# A nanobody against an Ltp-like helix-turn-helix domain

Target sequence: MLKEAQAELEKKQKEQEASVPVEYKNALKQADSYANRMHMSKQGVYDQLTSEYGGKFTADAAQYAIDNVKSDWNNNALEQAKRYQSMMSMSTSRIYDQLTSQYGGKFTPEEAQYAIDNLGN

Starting nanobody (VHH) sequence: QVQLQESGGGLVQAGGSLRLSCTTSGLTFRYYILSWFRQAPGEEREFVGAILGSDGSTDYADSVKGRFTISRDNAKNTFYLQMNSLKTEDTAVYYCAANSQGYSRDDSDYPYWGQGTQVTVSS

Backbone model:
């Protein structure tokens, strides 16, 4: 009974993994690193995954990755803001600009404001 | 296309100085974190320091703080590493790198790299 249930569970897990293209799985793995280790914005992760100088993943693989990655985008903005403030001594106004710039962090205004509000004045 | 190119490496005696340059093209310099890394033979690549293109804010590894200075010239799209009081332990290939998506000291977070320049500090 227990051995048969464990074998059936393992079979289903293997079938599910086999149904996802390898490029999609690899894109999701990279998205997890960009989002959760580097604390990038959602748009930044997508752009890094598809970039000629980054992942070179297809748009479909990158879209799958950002749809399935688990990350707290508000917290990512806050972690980046803390690094700018403590390591580079940036003002909060400069941090907001760096976080929201389309040439920089690409966070939403709401995410950047969350970060500023939680840095502690 | 984004390109970074280091120059200024060479042989120097301990206690001496060198200045490295990194010339960039194809990037919006103002929003980039512009960093130096180094790698000695058989070692992992390590962070040396960084400068933010917009306001010149800097960060340095503890091992080089007070001896190395990073500066930039926005008009030339170039940033520099001034290395003073060099030690034999500073011998490495030095790389410049750039990233705009978030500050990090981790080399795996940088998408744009130069090809490296050798610095050799003799005793």
């Amino acid at each position: 009974m227990l051995k048969e249930a464990q074998a059936e569970l393992e079979k289903k897990q293997k079938e599910q993994e086999a149904s996802v293209p390898v490029e999609y799985k690899n894109a999701l793995k990279q998205a997890d690193s960009y989002a959760n280790r580097m604390h990038m914005s959602k748009q930044g992760v997508y752009d890094q995954l598809t970039s000629e100088y980054g992942g070179k993943f297809t748009a479909d693989a990158a879209q799958y990755a950002i749809d399935n990655v688990k990350s707290d985008w508000n917290n990512n903005a806050l972690e980046q803001a803390k690094r700018y403030q403590s390591m580079m001594s940036m003002s909060t106004s400069r941090i907001y600009d760096q976080l929201t710039s389309q040439y920089g962090g690409k966070f939403t205004p709401e995410e950047a404001q969350y970060a500023i509000d939680n840095l502690g004045n | 296309q984004v390109q970074l190119q280091e120059s200024g490496g060479g042989l120097v005696q301990a206690g001496g100085s060198l200045r490295l340059s990194c010339t960039t093209s194809g990037l919006t310099f103002r929003y980039y974190i512009l960093s130096w890394f180094r790698q000695a033979p058989g070692e992992e690549r390590e962070f040396v320091g960084a400068i933010l293109g917009s306001d010149g804010s800097t960060d340095y590894a503890d091992s080089v703080k007070g001896r190395f200075t990073i500066s930039r010239d926005n008009a030339k799209n170039t940033f520099y590493l001034q290395m003073n009081s060099l030690k034999t332990e500073d011998t490495a290939v030095y790389y410049c790198a750039a990233n705009s998506q978030g500050y990090s000291r981790d080399d795996s977070d940088y998408p744009y790299w130069g090809q490296g320049t050798q610095v050799t500090v003799s005793s």

The target was the Ltp-like helix-turn-helix region of a putative host cell surface-exposed lipoprotein from the Terrabacteria group. Its site spanned helices and loops, mixing methionines (Met38, Met40, Met87, Met88, Met90) and tyrosines (Tyr34, Tyr53, Tyr84, Tyr103) with glutamines and basic residues.

All structures and outcomes here were computed by a prediction model, not measured, and real binding may differ. Numbering is sequential along each chain, not an antibody scheme, and both chains have a Tyr103.

## CDR3 and its CDR1 neighbour

Introducing S100K, Y103E and D109T was predicted to weaken binding greatly relative to the starting design, which remained the current lead. Binder Ser100 had hydrogen-bonded to the backbone of target Tyr103, binder Tyr103 had rested against target Arg83, Tyr84, Met87 and Met88, and binder Asp109 had formed a salt bridge with target Arg37. The variant could not be placed reliably, perhaps partly because glutamate suits that largely nonpolar patch poorly.

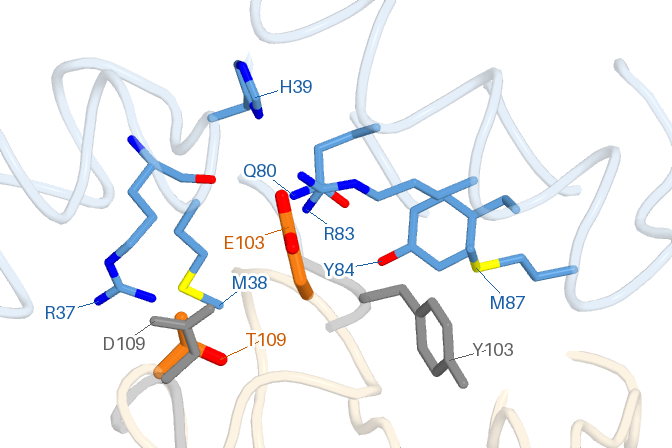
Y103E and D109T overlaid on the earlier pose near target Arg37, Tyr84 and Met87, with old side chains gray, new ones orange and target residues blue. The close-ups each come from a single predicted structure, whose polar contacts are dashed; the description keeps to bonds found in a majority of the models.

The modelled interaction of the P111L variant gained strength over the current lead, and the mutation was kept. Proline had lain against target Tyr53, while leucine also reached target Gln48. Its longer nonpolar side chain probably covered this surface better, outweighing packing lost elsewhere on target Met88 and Arg83.

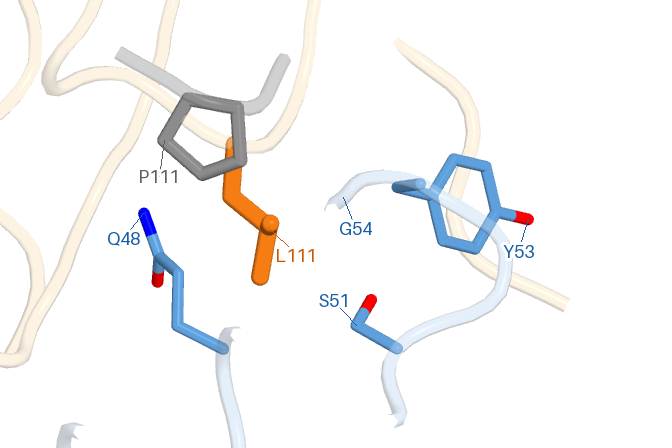
P111L beside target Gln48 and Tyr53.

Together, Y31G, Q101S and D109W were predicted to be detrimental to binding and were dropped. In CDR1, Gly31 made backbone hydrogen bonds but lacked the ring that had covered target Ser101 and Tyr103. In CDR3, Ser101 still met target Met40 but no longer Gly44, and Trp109 lay against target Arg37 and Met38 without aspartate's salt bridge. Any of these losses could have contributed.

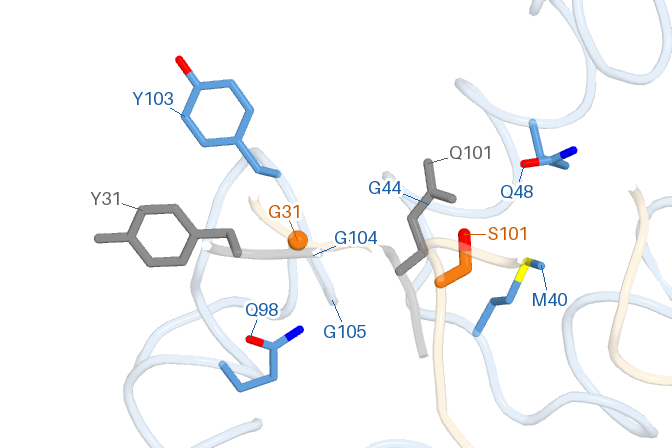
Q101S and Y31G with target Met40, Gly44, Gln98 and Tyr103.

## CDR2 and CDR3 at the methionines

With I51G, S57A and G102L, predicted affinity fell steeply. CDR2 Ser57 had leaned on target Met88, which binder Ile51 only grazed, and CDR3 Gly102 had sat near target Gln80 and Tyr84. No dependable complex emerged, so crowding by leucine or a loosened CDR2 remained conjecture.

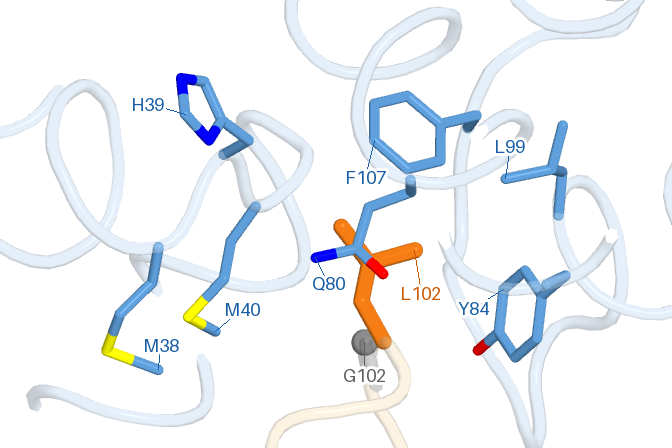
G102L overlaid on the earlier pose among target Met38, Met40, Gln80 and Tyr84.

Benchmarked against the current lead, the D59Y variant ranked far lower for predicted binding. CDR2 Asp59 had rested on target Met87, and this mutation alone left the binding mode uncertain. The site may not have had room for an aromatic ring, or may have favored the acid.

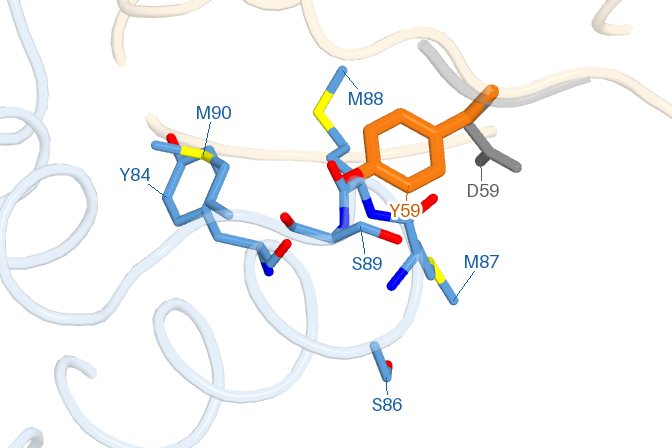
D59Y overlaid on the earlier pose near target Met87 and Met88.

Introducing G102A and S108E was expected to improve binding, and this variant became the current lead. In CDR3, alanine's methyl group gained packing against target Met38, while Glu108, like the serine before it, only brushed target Arg37. The small nonpolar addition was the more visible explanation, although neither mutation was tested alone and binder Asp55 lost a salt bridge to target Arg94.

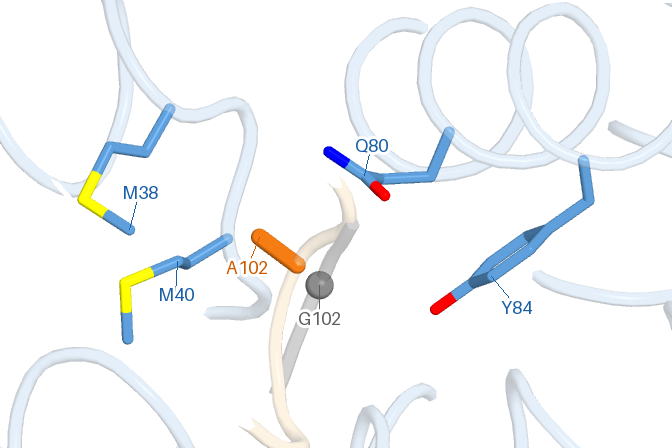
G102A among target Met38, Met40, Gln80 and Tyr84.

The computed interaction of the S57L, N99L and A102M variant lost much of its strength. Leucine removed the binder Ser57 hydroxyl that had bonded to the backbone of target Met88. Binder Asn99 had skimmed target Met38 and Gln48, and binder Ala102 had fitted against that same methionine. The larger replacements may have crowded the interface, but there was no trustworthy pose to confirm it.

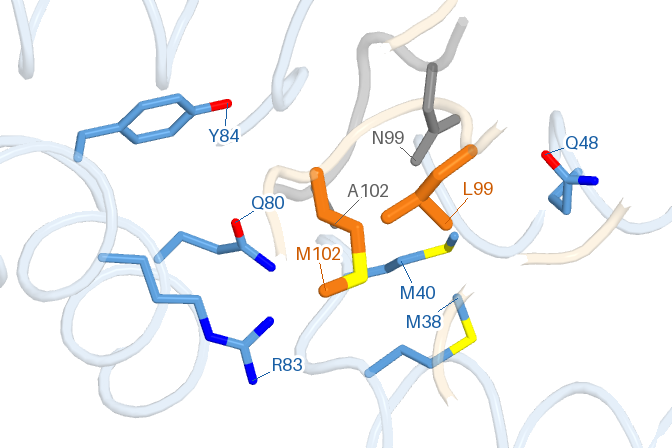
A102M and N99L with target Met38, Met40, Gln48 and Gln80.

## CDR1 and CDR3 around target Tyr103

The combination of Y31S, Y32L and S100T was predicted to be highly beneficial and was carried forward. Binder Ser31 still met target Tyr103 but gave up the tyrosine's contacts with target Gln98 and Ser101. Binder Tyr32 had been marginal, and Leu32 made no lasting contact. Binder Thr100 lost serine's hydrogen bonds to target Gln98 and Tyr103.

These local losses did not explain the gain. The loops may have settled better overall, since binder Leu27, Arg30 and Leu52 now lay against target Tyr53, Tyr103 and Tyr84, respectively.

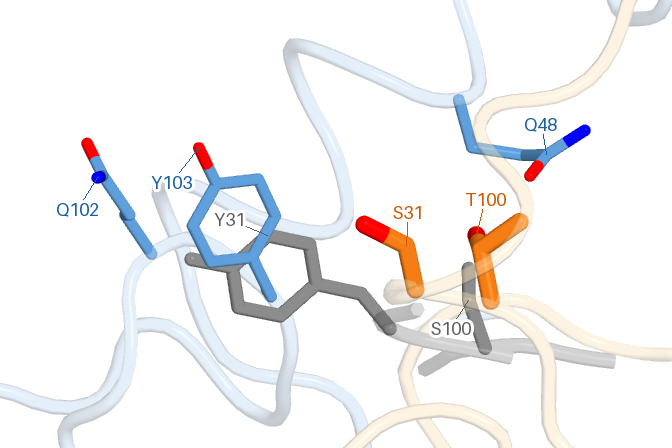
Y31S and S100T near target Gln48, Gln102 and Tyr103, with the old binder overlaid on the new pose.

For the S31K and A102F variant, predicted affinity dropped far below the current lead's. Binder Lys31 stayed on target Tyr103 but brought a positive charge near target Lys106. Binder Phe102 pressed against target Met38 and Gln80, which alanine now only grazed, and binder Leu111 lost contact with target Tyr34. Repulsion, excess bulk or both could have been responsible.

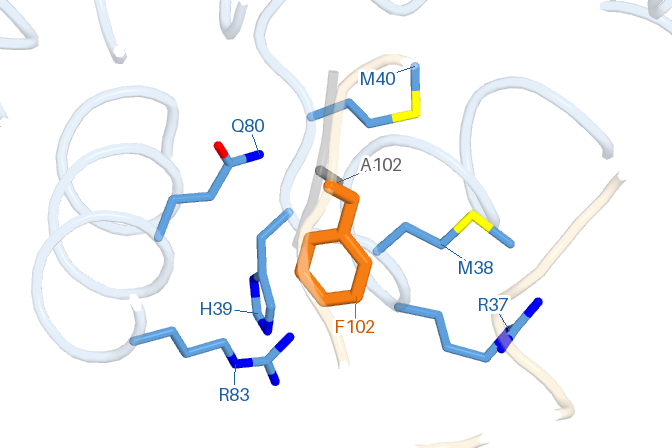
A102F beside target Met38, Met40 and Gln80.

## CDR2 and the middle of CDR3

Compared with the current lead, S57Y ranked about equally for predicted binding and was not adopted. CDR2 Ser57 had made only glancing contact, whereas tyrosine lay against target Met90 and Arg94. Binder Ser54 lost its hydrogen bond to target Gln98, which may have cancelled the benefit.

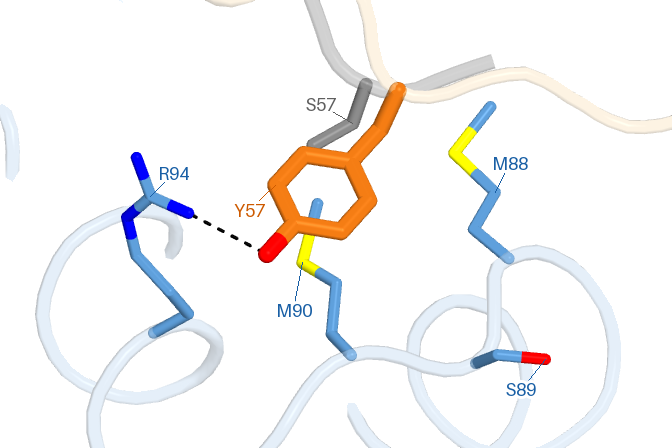
S57Y with target Met88, Met90 and Arg94.

Adding D55G, T58S and Q101E was predicted to weaken binding severely. Glycine removed the salt bridge from CDR2 Asp55 to target Arg94, present again in the current lead, while binder position 58 stayed peripheral. CDR3 Glu101 kept glutamine's packing and gained a salt bridge to target Lys106, but also approached target Asp47. The new ion pair apparently could not offset that repulsion and the CDR2 changes.

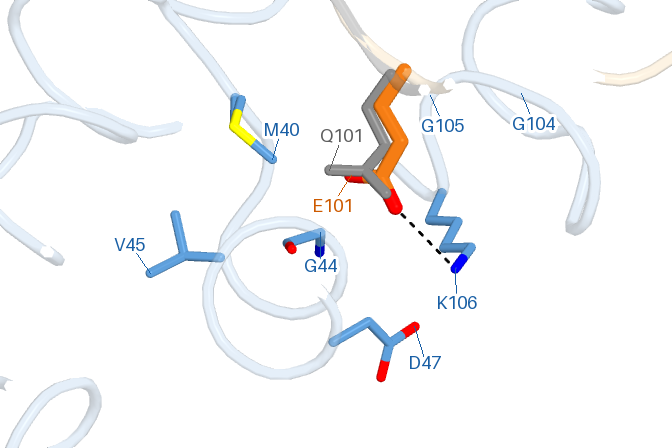
Q101E among target Met40, Gly44, Asp47 and Lys106.

The modelled interaction of the D59G variant lost strength. Binder Asp59 had rested on target Met87 and Met88, which glycine hardly reached. Losing the side chain seemingly cost more than was recovered by new CDR3 contacts with target Arg83 and Met87.

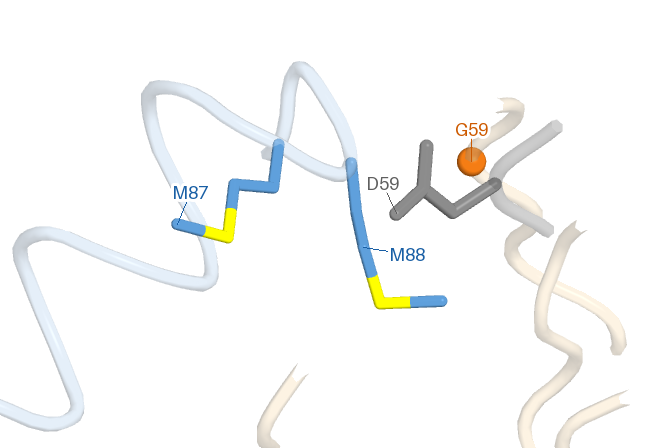
D59G beside target Met87 and Met88.

Y103W was expected to be strongly detrimental to binding. Binder Tyr103 had nestled against target Tyr84, Met87 and Met88 while its backbone hydrogen-bonded to target Gln80 and Arg83. With tryptophan, no convincing bound arrangement was found, suggesting that aromatic character was not enough and the larger ring system fitted poorly.

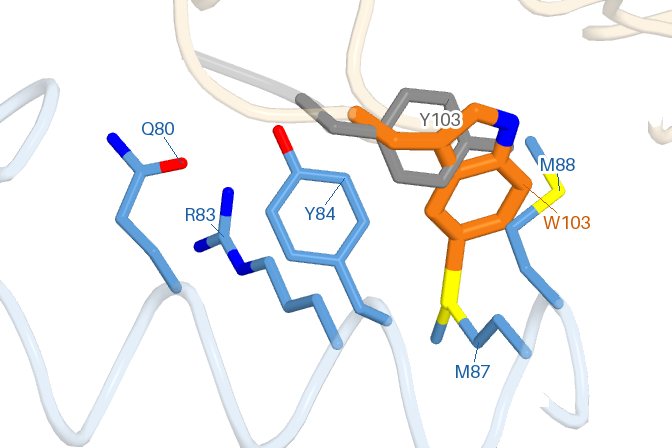
Y103W with target Gln80, Arg83, Tyr84, Met87 and Met88.

With S54T and A102Y, computed affinity fell. CDR2 Thr54 kept the hydrogen bond to target Gln98 and added packing. CDR3 Tyr102 reached much further than alanine, contacting target Met38, His39, Gln80 and Arg83. However, neighbouring binder Tyr103 lost its backbone hydrogen bonds to target Gln80 and Arg83, so the new ring may have displaced more useful interactions.

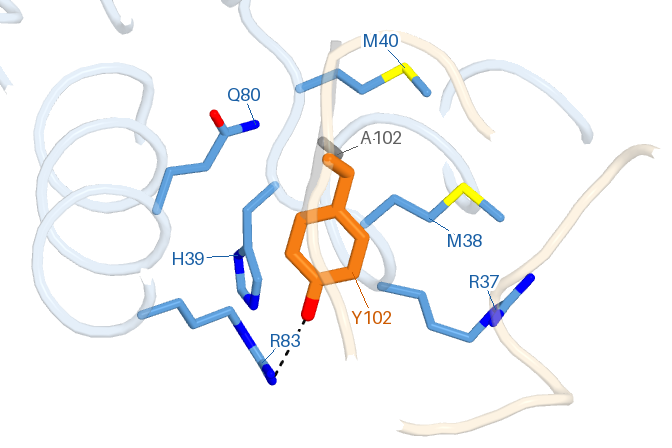
A102Y among target Met38, His39, Gln80 and Arg83.

Set against the current lead, D59N ranked lower for predicted binding. Asparagine retained aspartate's packing on target Met87 and Met88 and added a hydrogen bond to the Met87 backbone, while binder Leu52 lost target Met90. The contacts did not clearly explain the decline, although the similar sizes of the two side chains hinted that charge mattered.

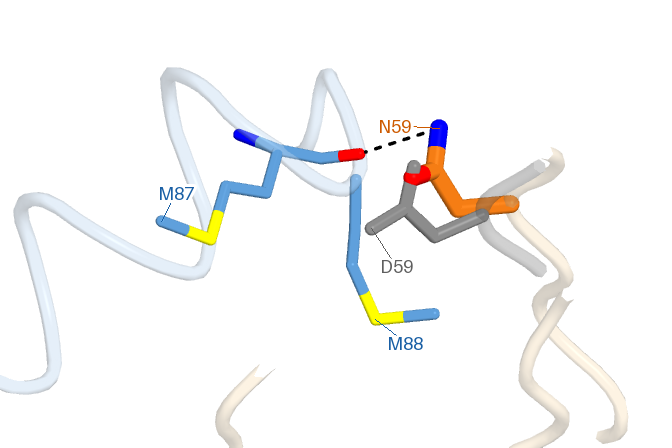
D59N beside target Met87 and Met88.

## Packing around target Tyr53 and Tyr84

Introducing Y112S was predicted to weaken binding sharply. At the end of CDR3, Tyr112 had lain against target Tyr53 and hydrogen-bonded to its backbone and to target Gln48. Serine scarcely reached target Tyr53. It also carries a hydroxyl, but presumably lacked the length and surface that the ring supplied.

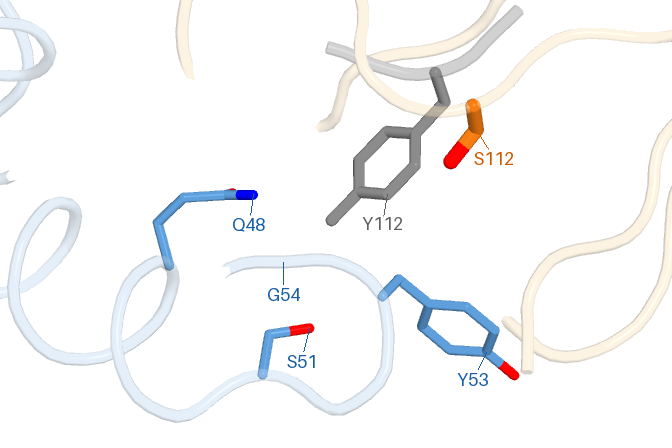
Y112S with target Gln48 and Tyr53.

The computed interaction of the L52S and L111Y variant was far weaker than the current lead's. CDR2 Leu52 had spanned target Tyr84, Met88 and Met90, a nonpolar patch that small, polar serine largely vacated. CDR3 Tyr111 met target Tyr34, Met38 and Gln48, as leucine had in the current lead. This pointed toward L52S, but CDR1 contacts also shifted and neither mutation was isolated.

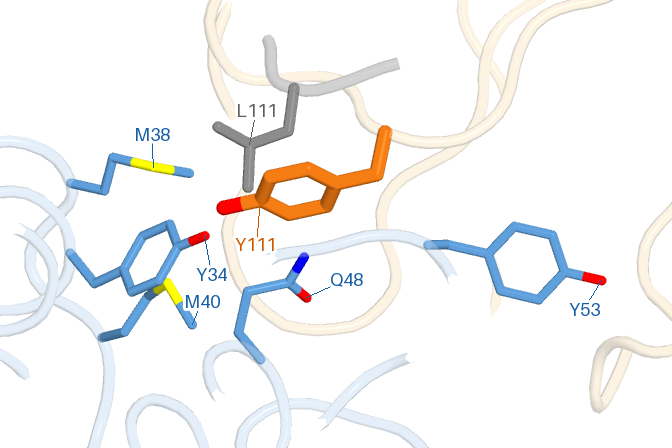
L111Y among target Tyr34, Met38 and Gln48.

Pairing A50L with Y103F was predicted to be very harmful to binding. CDR2 Ala50 had grazed target Met88, and leucine found no stable partner. Binder Phe103 kept tyrosine's contacts and added packing on target Arg83, yet binder Leu52 came away from target Tyr84 and Met90. Either the added bulk or the missing hydroxyl might have disturbed this patch.

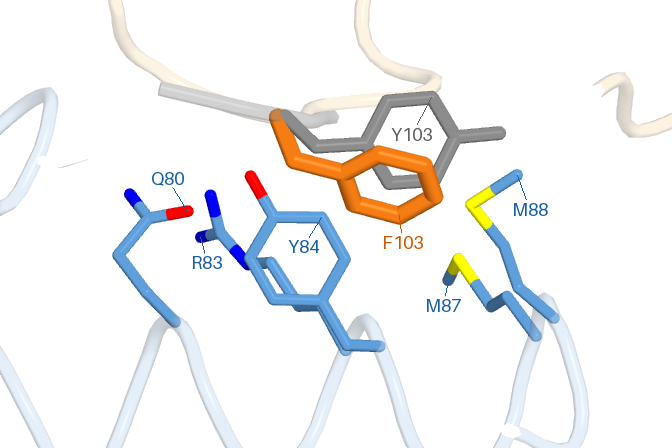
Y103F with target Arg83, Tyr84, Met87 and Met88.

## The whole interface

The best design overall carried Y31S, Y32L, S100T, G102A, S108E and P111L. It was predicted to bind far better than the starting nanobody, with a confidently modelled interface.

Final sequence: QVQLQESGGGLVQAGGSLRLSCTTSGLTFRSLILSWFRQAPGEEREFVGAILGSDGSTDYADSVKGRFTISRDNAKNTFYLQMNSLKTEDTAVYYCAANTQAYSRDDEDYLYWGQGTQVTVSS

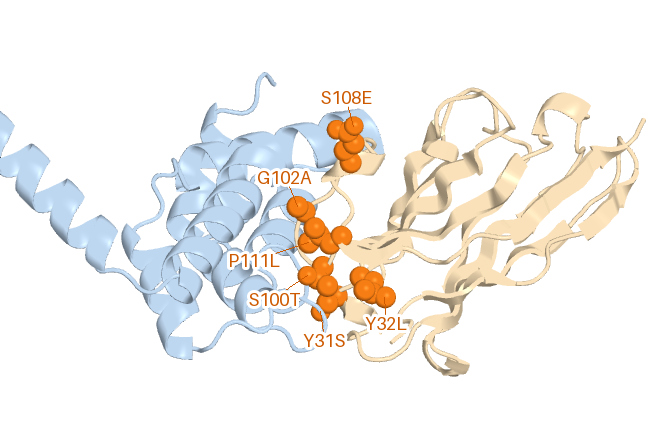
The final complex, with the target pale blue, the binder pale orange and side chains that differ from the start as orange spheres.

The predictions favored tyrosine at binder positions 103 and 112, the first against target Tyr84, Met87 and Met88, the second against target Tyr53 and Gln48. Single mutations also supported leucine at binder position 111 and aspartate at 59. Evidence from combined mutations, and so less certain, favored a binder with nonpolar Leu52, acidic Asp55 facing target Arg94, neutral Gln101, small Ala102, and Ser31, Leu32 and Thr100 as a set.

The predictions disfavored replacing either CDR3 tyrosine, and every variant with a side chain larger than alanine at binder position 102 fared worse, though always alongside other mutations. They also argued against placing like charges near target Asp47 or Lys106, and against adding contacts at the expense of existing packing and backbone hydrogen bonds around binder Tyr103.